Client: A tryptophan on a strand near the target's C-terminus is the landmark of this site. The target is an RTX toxin-activating lysine-acyltransferase from Comamonadaceae, or possibly one domain of it.

Target sequence: MAPEELAALAELAKKQAHKVLAKVPLLGPVAWLMMQQATSRHTLLSELEWRVMPALVLDQAKLYLKDEAPVAFVSWARLSDAVVQRYKTAPHQLTAADWVSGDQIWLIDVFTPFGGAQDVLKDLREKVFAGQVVHQLVPTAPALAKVLTWPAVFPTAST

Starting minibinder, 89 residues: DEEFFRAVREARSPEEANEVMRRFWFRGEREDGLEGQQRVLRATARVAKESPDPDHRKAAGNFLFANASLNIEAWEEVAGDDPEAVLRN

Computed backbone of the complex, before any changes:
């Protein structure tokens, strides 16, 4: 590899590491929320690398606070049809590149251990995904999953 | 469980109802593992369908949604073809 190419790769790696480190402080609040919810409290630490970190680095997540305390966390990917077909099959994983593979909105994590899932989903569908259909995978067994589909929402003009 | 339903009926807000559901859910897990959790989710589905109190129905729907992977049948029984209806309550 030419010296110029090696220097460019080193600079890219530094930039990428900086992006990751800037998001590390968010892992505390997210992990705390995951501990509070049955569906996530037994998650392996290794799963955070593909399940949580990409969403944080890409800013495809929202942490909800009440009086500075975390109360909810949602993440989403923008998937191609090909990635969707793979994601629907066990082990239901995404690569970092998969998170921005296409235009279909798929919720990846929804952590609402203290209630309020309705309000969070409404906020996202009206303000972040206005006019777009939203999907979510619900794994029900090691090799089985169900898909939830939320129709597009268009916010009203009234107050 | 009659104890669960009584505790939910006494909740004065959707937040209190959610805390009751979480409390019984953790107890179910401690006592019976996944089966205990699933039992609480089935009871929660009955709250979502049958409670006269809209705050309790709202909390039950949200709790079922958050835990759907643990008992998808309980969620689907309440949501049917219209998952938005469950969350609107």
């Amino acid at each position: 590899m030419a010296p110029e190419e090696l220097a460019a790769l080193a600079e890219l790696a530094k930039k990428q590491a900086h992006k990751v480190l800037a998001k590390v402080p968010l892992l505390g609040p997210v992990a705390w929320l995951m501990m509070q919810q049955a569906t996530s409290r037994h998650t392996l630490l290794s799963e955070l690398e593909w399940r949580v970190m990409p969403a944080l680095v890409l800013d495809q997540a929202k942490l909800y606070l009440k009086d500075e305390a975390p109360v909810a966390f949602v993440s989403w990917a923008r998937l191609s049809d090909a990635v969707v077909q793979r994601y629907k099959t066990a082990p239901h994983q995404l690569t970092a590149a998969d998170w921005v593979s296409g235009d279909q909105i798929w919720l990846i994590d929804v952590f609402t251990p203290f209630g309020g899932a309705q309000d969070v989903l409404k906020d996202l569908r009206e303000k972040v995904f206005a006019g777009q259909v939203v999907h979510q995978l619900v794994p029900t067994a090691p090799a089985l999953a169900k898909v939830l589909t939320w129709p597009a929402v268009f916010p009203t003009a009234s107050t | 469980d009659e104890e669960f339903f009584r505790a939910v009926r006494e909740a004065r807000s959707p937040e209190e109802a959610n805390e009751v559901m979480r409390r019984f859910w953790f107890r179910g897990e401690r006592e019976d593992g996944l089966e205990g959790q699933q039992r609480v989710l089935r009871a929660t589905a009955r709250v979502a369908k049958e409670s006269p109190d809209p705050d309790h129905r709202k909390a039950a729907g949200n709790f079922l949604f958050a835990n759907a992977s643990l008992n998808i049948e309980a969620w689907e029984e309440v949501a049917g073809d219209d998952p938005e209806a469950v969350l609107r309550n």

Consultant: Every structure and binding outcome here is computed, and none is measured. Each trial edits the binder and is compared with the current lead, the best design so far.

Client: After A17V+S69A, how well does this binder bind?

Consultant: Probably less well than before, by prediction. Binder position 17 in helix 2 gains bulk, and position 69 in helix 4 loses a hydroxyl. Neither this variant nor the start can be placed reliably on the target, so contacts offer no explanation.

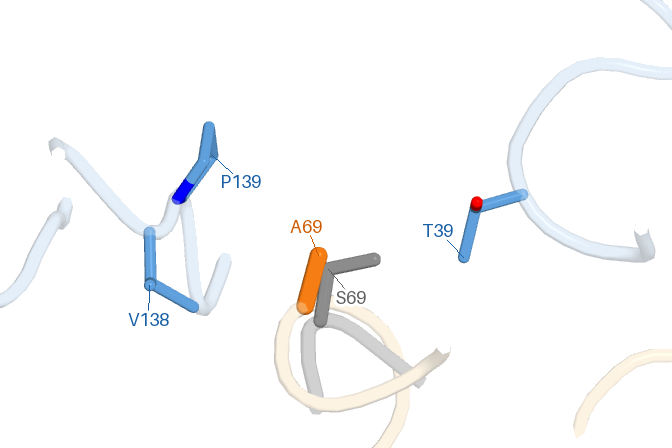
S69A near target T39, V138 and P139, with the old side chain gray, the new one orange and target residues blue. Only one of the repeated predictions is pictured each time, with dashes for its possible hydrogen bonds; the text counts only contacts that most of the models share.

Client: Does W75F weaken the interaction with the target?

Consultant: No, the predicted interaction tightens. The binder now takes a defined position, with F75 in helix 5 against target L148. The smaller ring may fit that hydrophobic strand residue more easily. W75F enters the current lead.

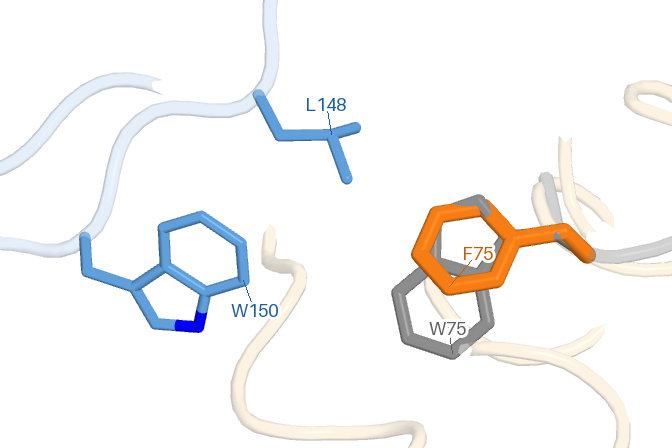
W75F beside target L148 and W150.

Client: Does binding survive N62W intact?

Consultant: No, it is predicted to weaken. Binder N62 in helix 4 lies against target G115 and A117, and with tryptophan the binder's placement becomes uncertain. A large ring is probably hard to accommodate so near the target's backbone.

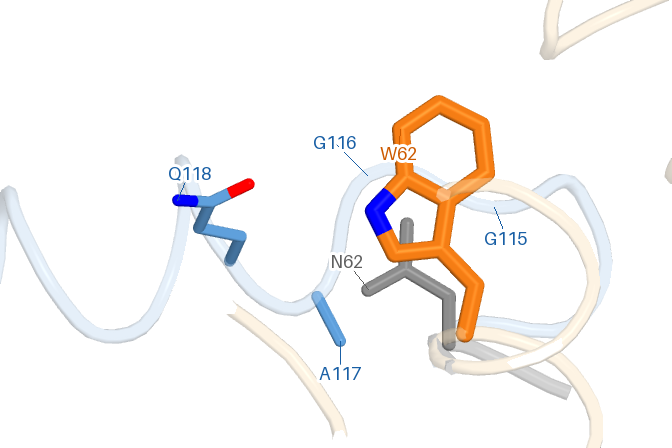
N62W beside target G115, G116, A117 and Q118.

Client: How well does the binder bind after I72L?

Consultant: Less well, the predictions suggest. Either side chain, projecting from helix 5, rests on target T140 and K146, so the contacts don't explain the drop. Isoleucine's branching close to the backbone may suit this strand surface better.

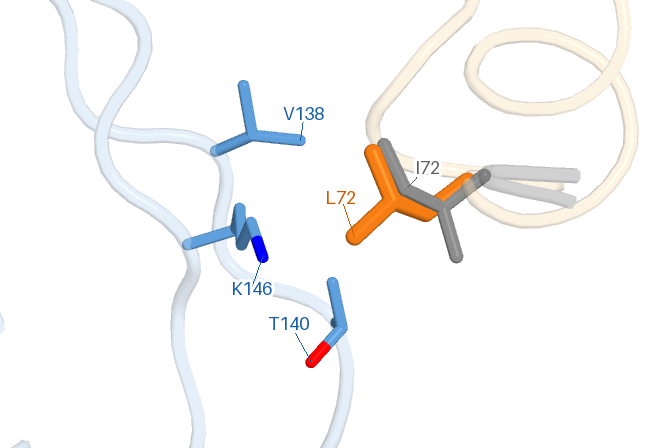
I72L with target V138, T140 and K146.

Client: Does N18S weaken the interaction?

Consultant: Yes, it weakens the modelled interaction. Binder N18 in helix 2 hydrogen-bonds to the backbone of target P113 and leans on F114. Serine keeps no lasting contact, presumably because it is too short to reach that loop.

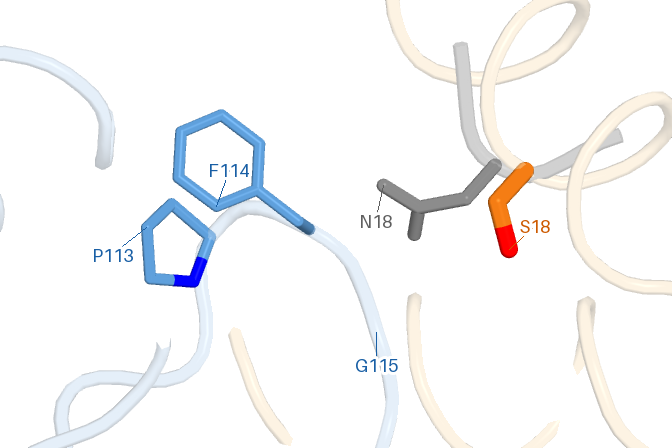
N18S near target P113, F114 and G115.

Client: Does binding come through L70V+I72V intact?

Consultant: No, computed binding weakens. Binder L70 touches target T39, while binder I72 meets target T140 and K146. With both shortened, no dependable arrangement emerges. Lost hydrophobic reach is plausible, but neither edit can be blamed alone.

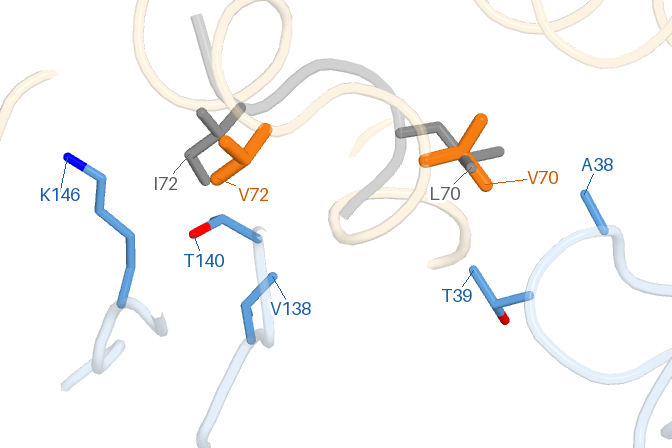
L70V+I72V with target A38, T39, V138, T140 and K146.

Client: After K58S+L87F, how well does it bind?

Consultant: Far better than before, by prediction. Binder position 58 gives up a salt bridge to target D119, and serine forms nothing stable in its place. In helix 6, binder L87 touches target A117 and Q118, with a backbone hydrogen bond to Q118. F87 loses that bond but extends the packing to target L121 and W150. Covering this hydrophobic patch could explain the gain, although the edits aren't separated. Both join the current lead.

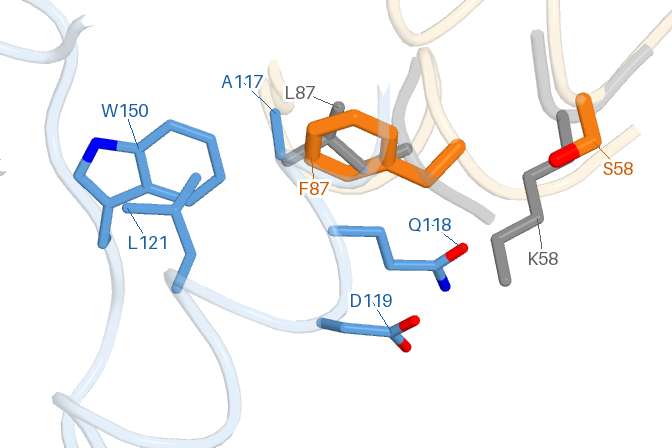
K58S+L87F with target A117, Q118, D119, L121 and W150.

Client: Does S69M+F75L weaken the interaction?

Consultant: Yes, the predicted interaction weakens sharply. Binder S69 only grazes target T39, V138, P139 and T140, and binder F75 rests on target L148. Afterwards the complex has no trustworthy arrangement. Methionine might crowd the interface, leucine might cover less than the ring, or both.

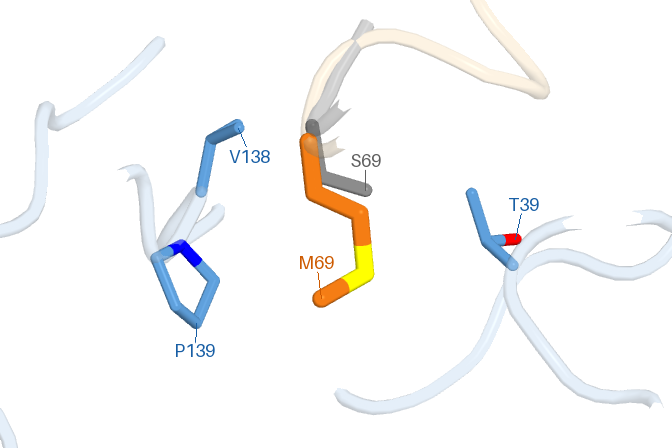
S69M near target T39, V138 and P139.

Client: Does binding survive S69E intact?

Consultant: Yes, intact as modelled. Binder E69 reaches target P139, which serine only brushes. Binder W25 also picks up target R41, and binder L70 target A38. These additions bring no clear benefit, so the current lead keeps serine.

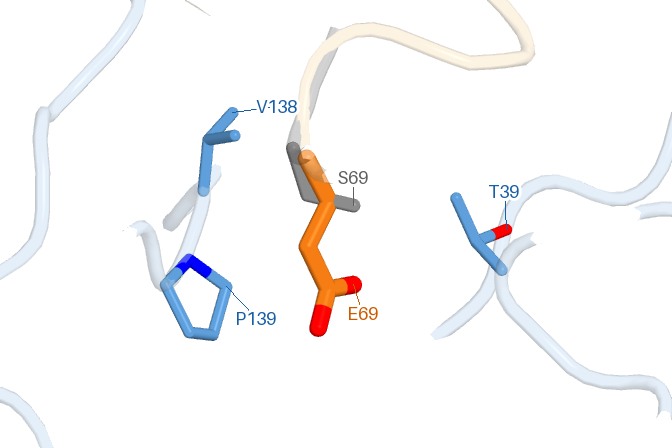
S69E near target T39, V138 and P139.

Client: How well does it bind with E76W?

Consultant: It is expected to bind less well. Binder position 76 in helix 5 trades a salt bridge with target K146 for packing against target L148. Binder I72 gains target V138, but binder P83 loses L148. The ring seems to displace a neighbour while sacrificing a useful charge pair.

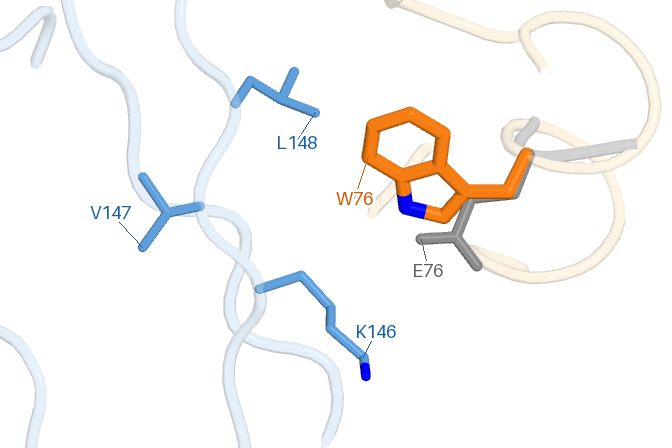
E76W beside target K146, V147 and L148.

Client: Does F87Y loosen the interaction?

Consultant: Yes, greatly, according to the predictions. Binder F87 contacts target A117, Q118, L121 and W150, whereas tyrosine retains only Q118. Binder P83 also comes away from target L148. The added hydroxyl is probably costly to bury in this hydrophobic patch.

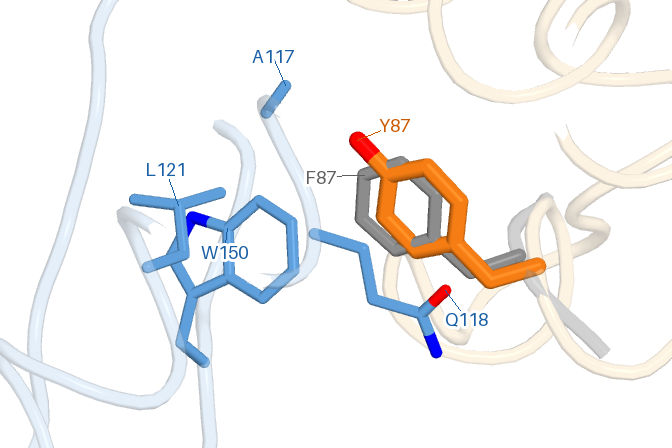
F87Y with target A117, Q118, L121 and W150.

Client: Does binding stay intact with E29D?

Consultant: Yes, predicted binding is about the same. Binder E29 in helix 2 hydrogen-bonds to target H42, and the shorter aspartate has no persistent partner. That bond apparently contributes little. The edit isn't carried forward.

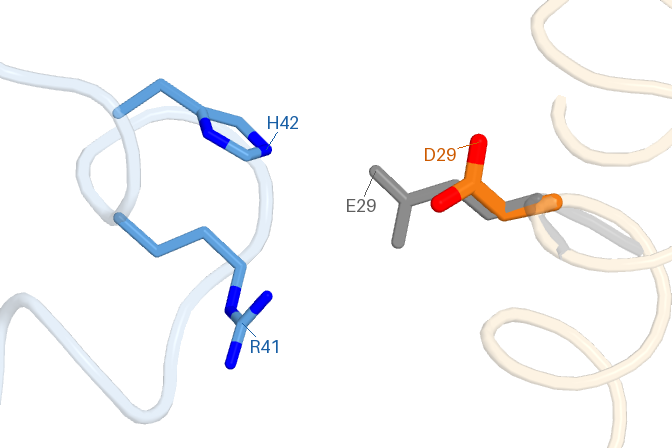
E29D near target R41 and H42.

Client: After W25I, how well does this binder bind?

Consultant: Far better, the predictions indicate. Both side chains touch target A38 from helix 2, but the neighbouring binder F26 now settles against target Q36, Q37 and A38. A compact residue at 25 probably lets that ring approach. W25I joins the current lead.

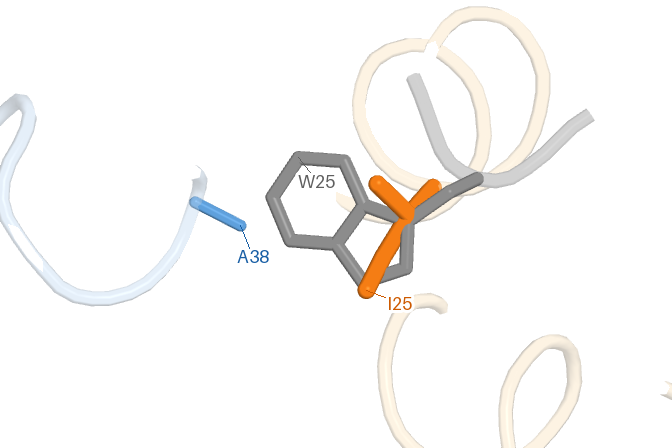
W25I beside target A38.

Client: Does I25R weaken the interaction?

Consultant: Yes, it weakens the computed interaction. Arginine still touches target A38, but binder F26 loses target Q36, Q37 and A38. Like tryptophan, the long arginine may keep its neighbour off the surface.

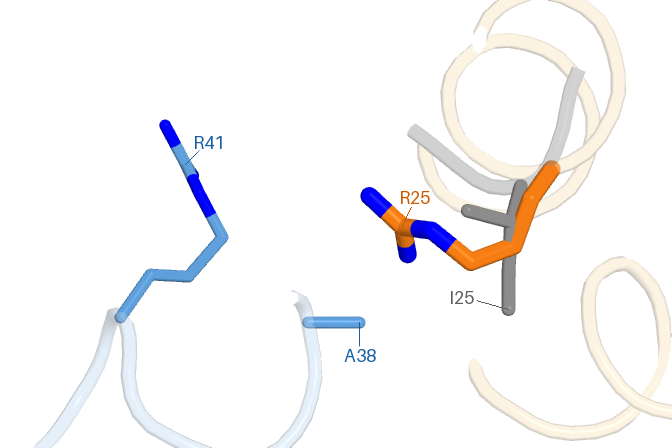
I25R beside target A38 and R41.

Client: Does binding survive E84W intact?

Consultant: Yes, it is predicted to hold about level. Binder E84 in helix 6 forms a salt bridge with target R125 and touches W150. Tryptophan instead spreads over target Q118, L121, K122, R125 and W150, while binder F26 loses target Q37. The wider packing may merely offset the losses, and E84 stays.

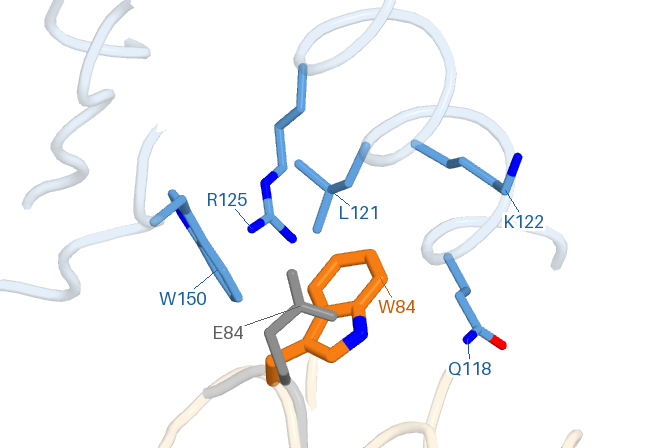
E84W with target Q118, L121, K122, R125 and W150.

Client: How well does it bind after N67L?

Consultant: About as well as before, as modelled. Binder N67 in helix 4 touches target T39, and leucine adds Q37 and A38 on the same loop. Binder F26 loses Q37, however, so contact may just be redistributed. The current lead is unchanged.

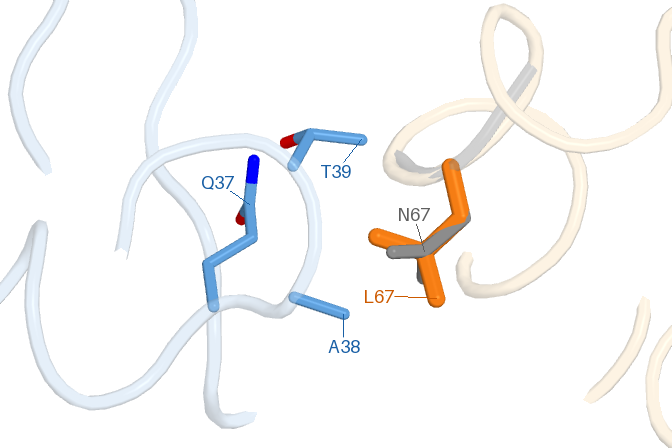
N67L beside target Q37, A38 and T39.

Client: Does P83Q+E84K weaken the interaction?

Consultant: Yes, it is expected to. Binder position 83 keeps target W150 but loses L148. Lysine at 84 gives up target R125 and W150 and only skims T149. Binder N62 gains packing with target G116 and Q118, but binder F65 loses target V110 and Q136, and binder F87 loses Q118. Repulsion from R125 or the loss of proline's rigidity could shift helix 6, and this trial can't distinguish them.

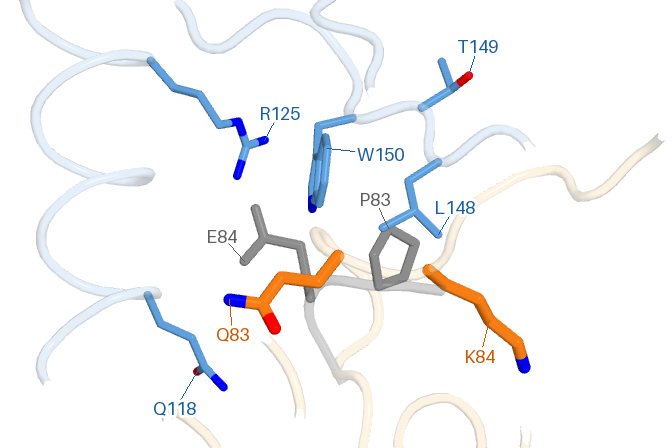
P83Q+E84K with target Q118, R125, L148, T149 and W150.

Client: Does binding survive N62W intact on the current lead?

Consultant: No, predicted binding weakens again. Binder N62 here hydrogen-bonds to the backbone of target A117 and Q118. Tryptophan replaces those bonds with packing against target A117, Q118, L121 and W150, while binder F65 loses target V110 and binder F87 loses Q118. It probably competes for a patch those phenylalanines already cover.

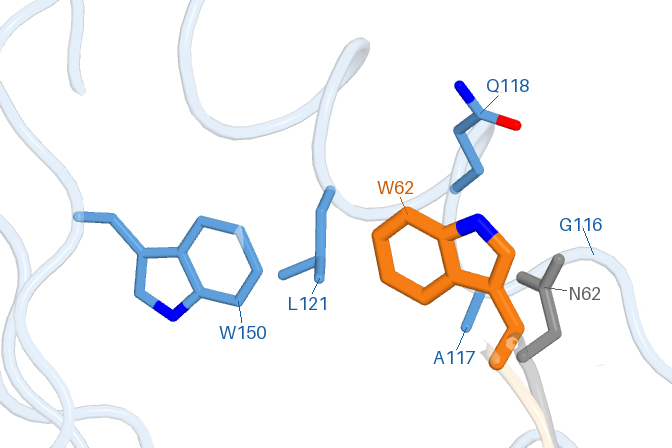
N62W with target G116, A117, Q118, L121 and W150.

Client: Which design ranks highest overall?

Consultant: The one carrying W25I+K58S+W75F+L87F. It is predicted to bind far better than the start, with a confidently modelled interface.

Its sequence: DEEFFRAVREARSPEEANEVMRRFIFRGEREDGLEGQQRVLRATARVAKESPDPDHRSAAGNFLFANASLNIEAFEEVAGDDPEAVFRN

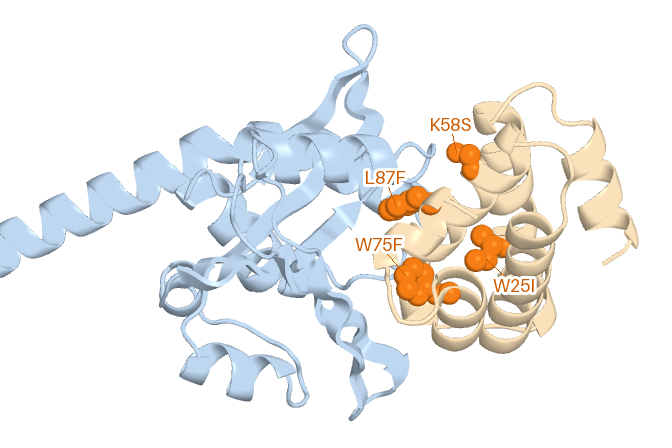
The whole final complex, with the target pale blue, the binder pale orange and side chains that differ from the start as orange spheres.

Client: What does this target want from a binder?

Consultant: The predictions favor phenylalanines at binder 65 and 87 over target A117, L121 and W150. Along the target's strands, they favor binder F75 and P83 on L148, binder I72 on T140 and K146, and an acidic binder E76 paired with K146. Where the target offers backbone, they favor asparagines, with binder N18 bonding to target P113 and binder N62 to target A117 and Q118. Around target A38, a compact hydrophobic residue at binder 25 appears to let F26 make contact.

Binder positions 29, 67, 69 and 84 each tolerate the single edit tried there, without clear gain. The predictions argue against a hydroxyl on the ring at 87, tryptophan at 62, 75 or 76, long or bulky residues at 25, leucine at 72 and serine at 18.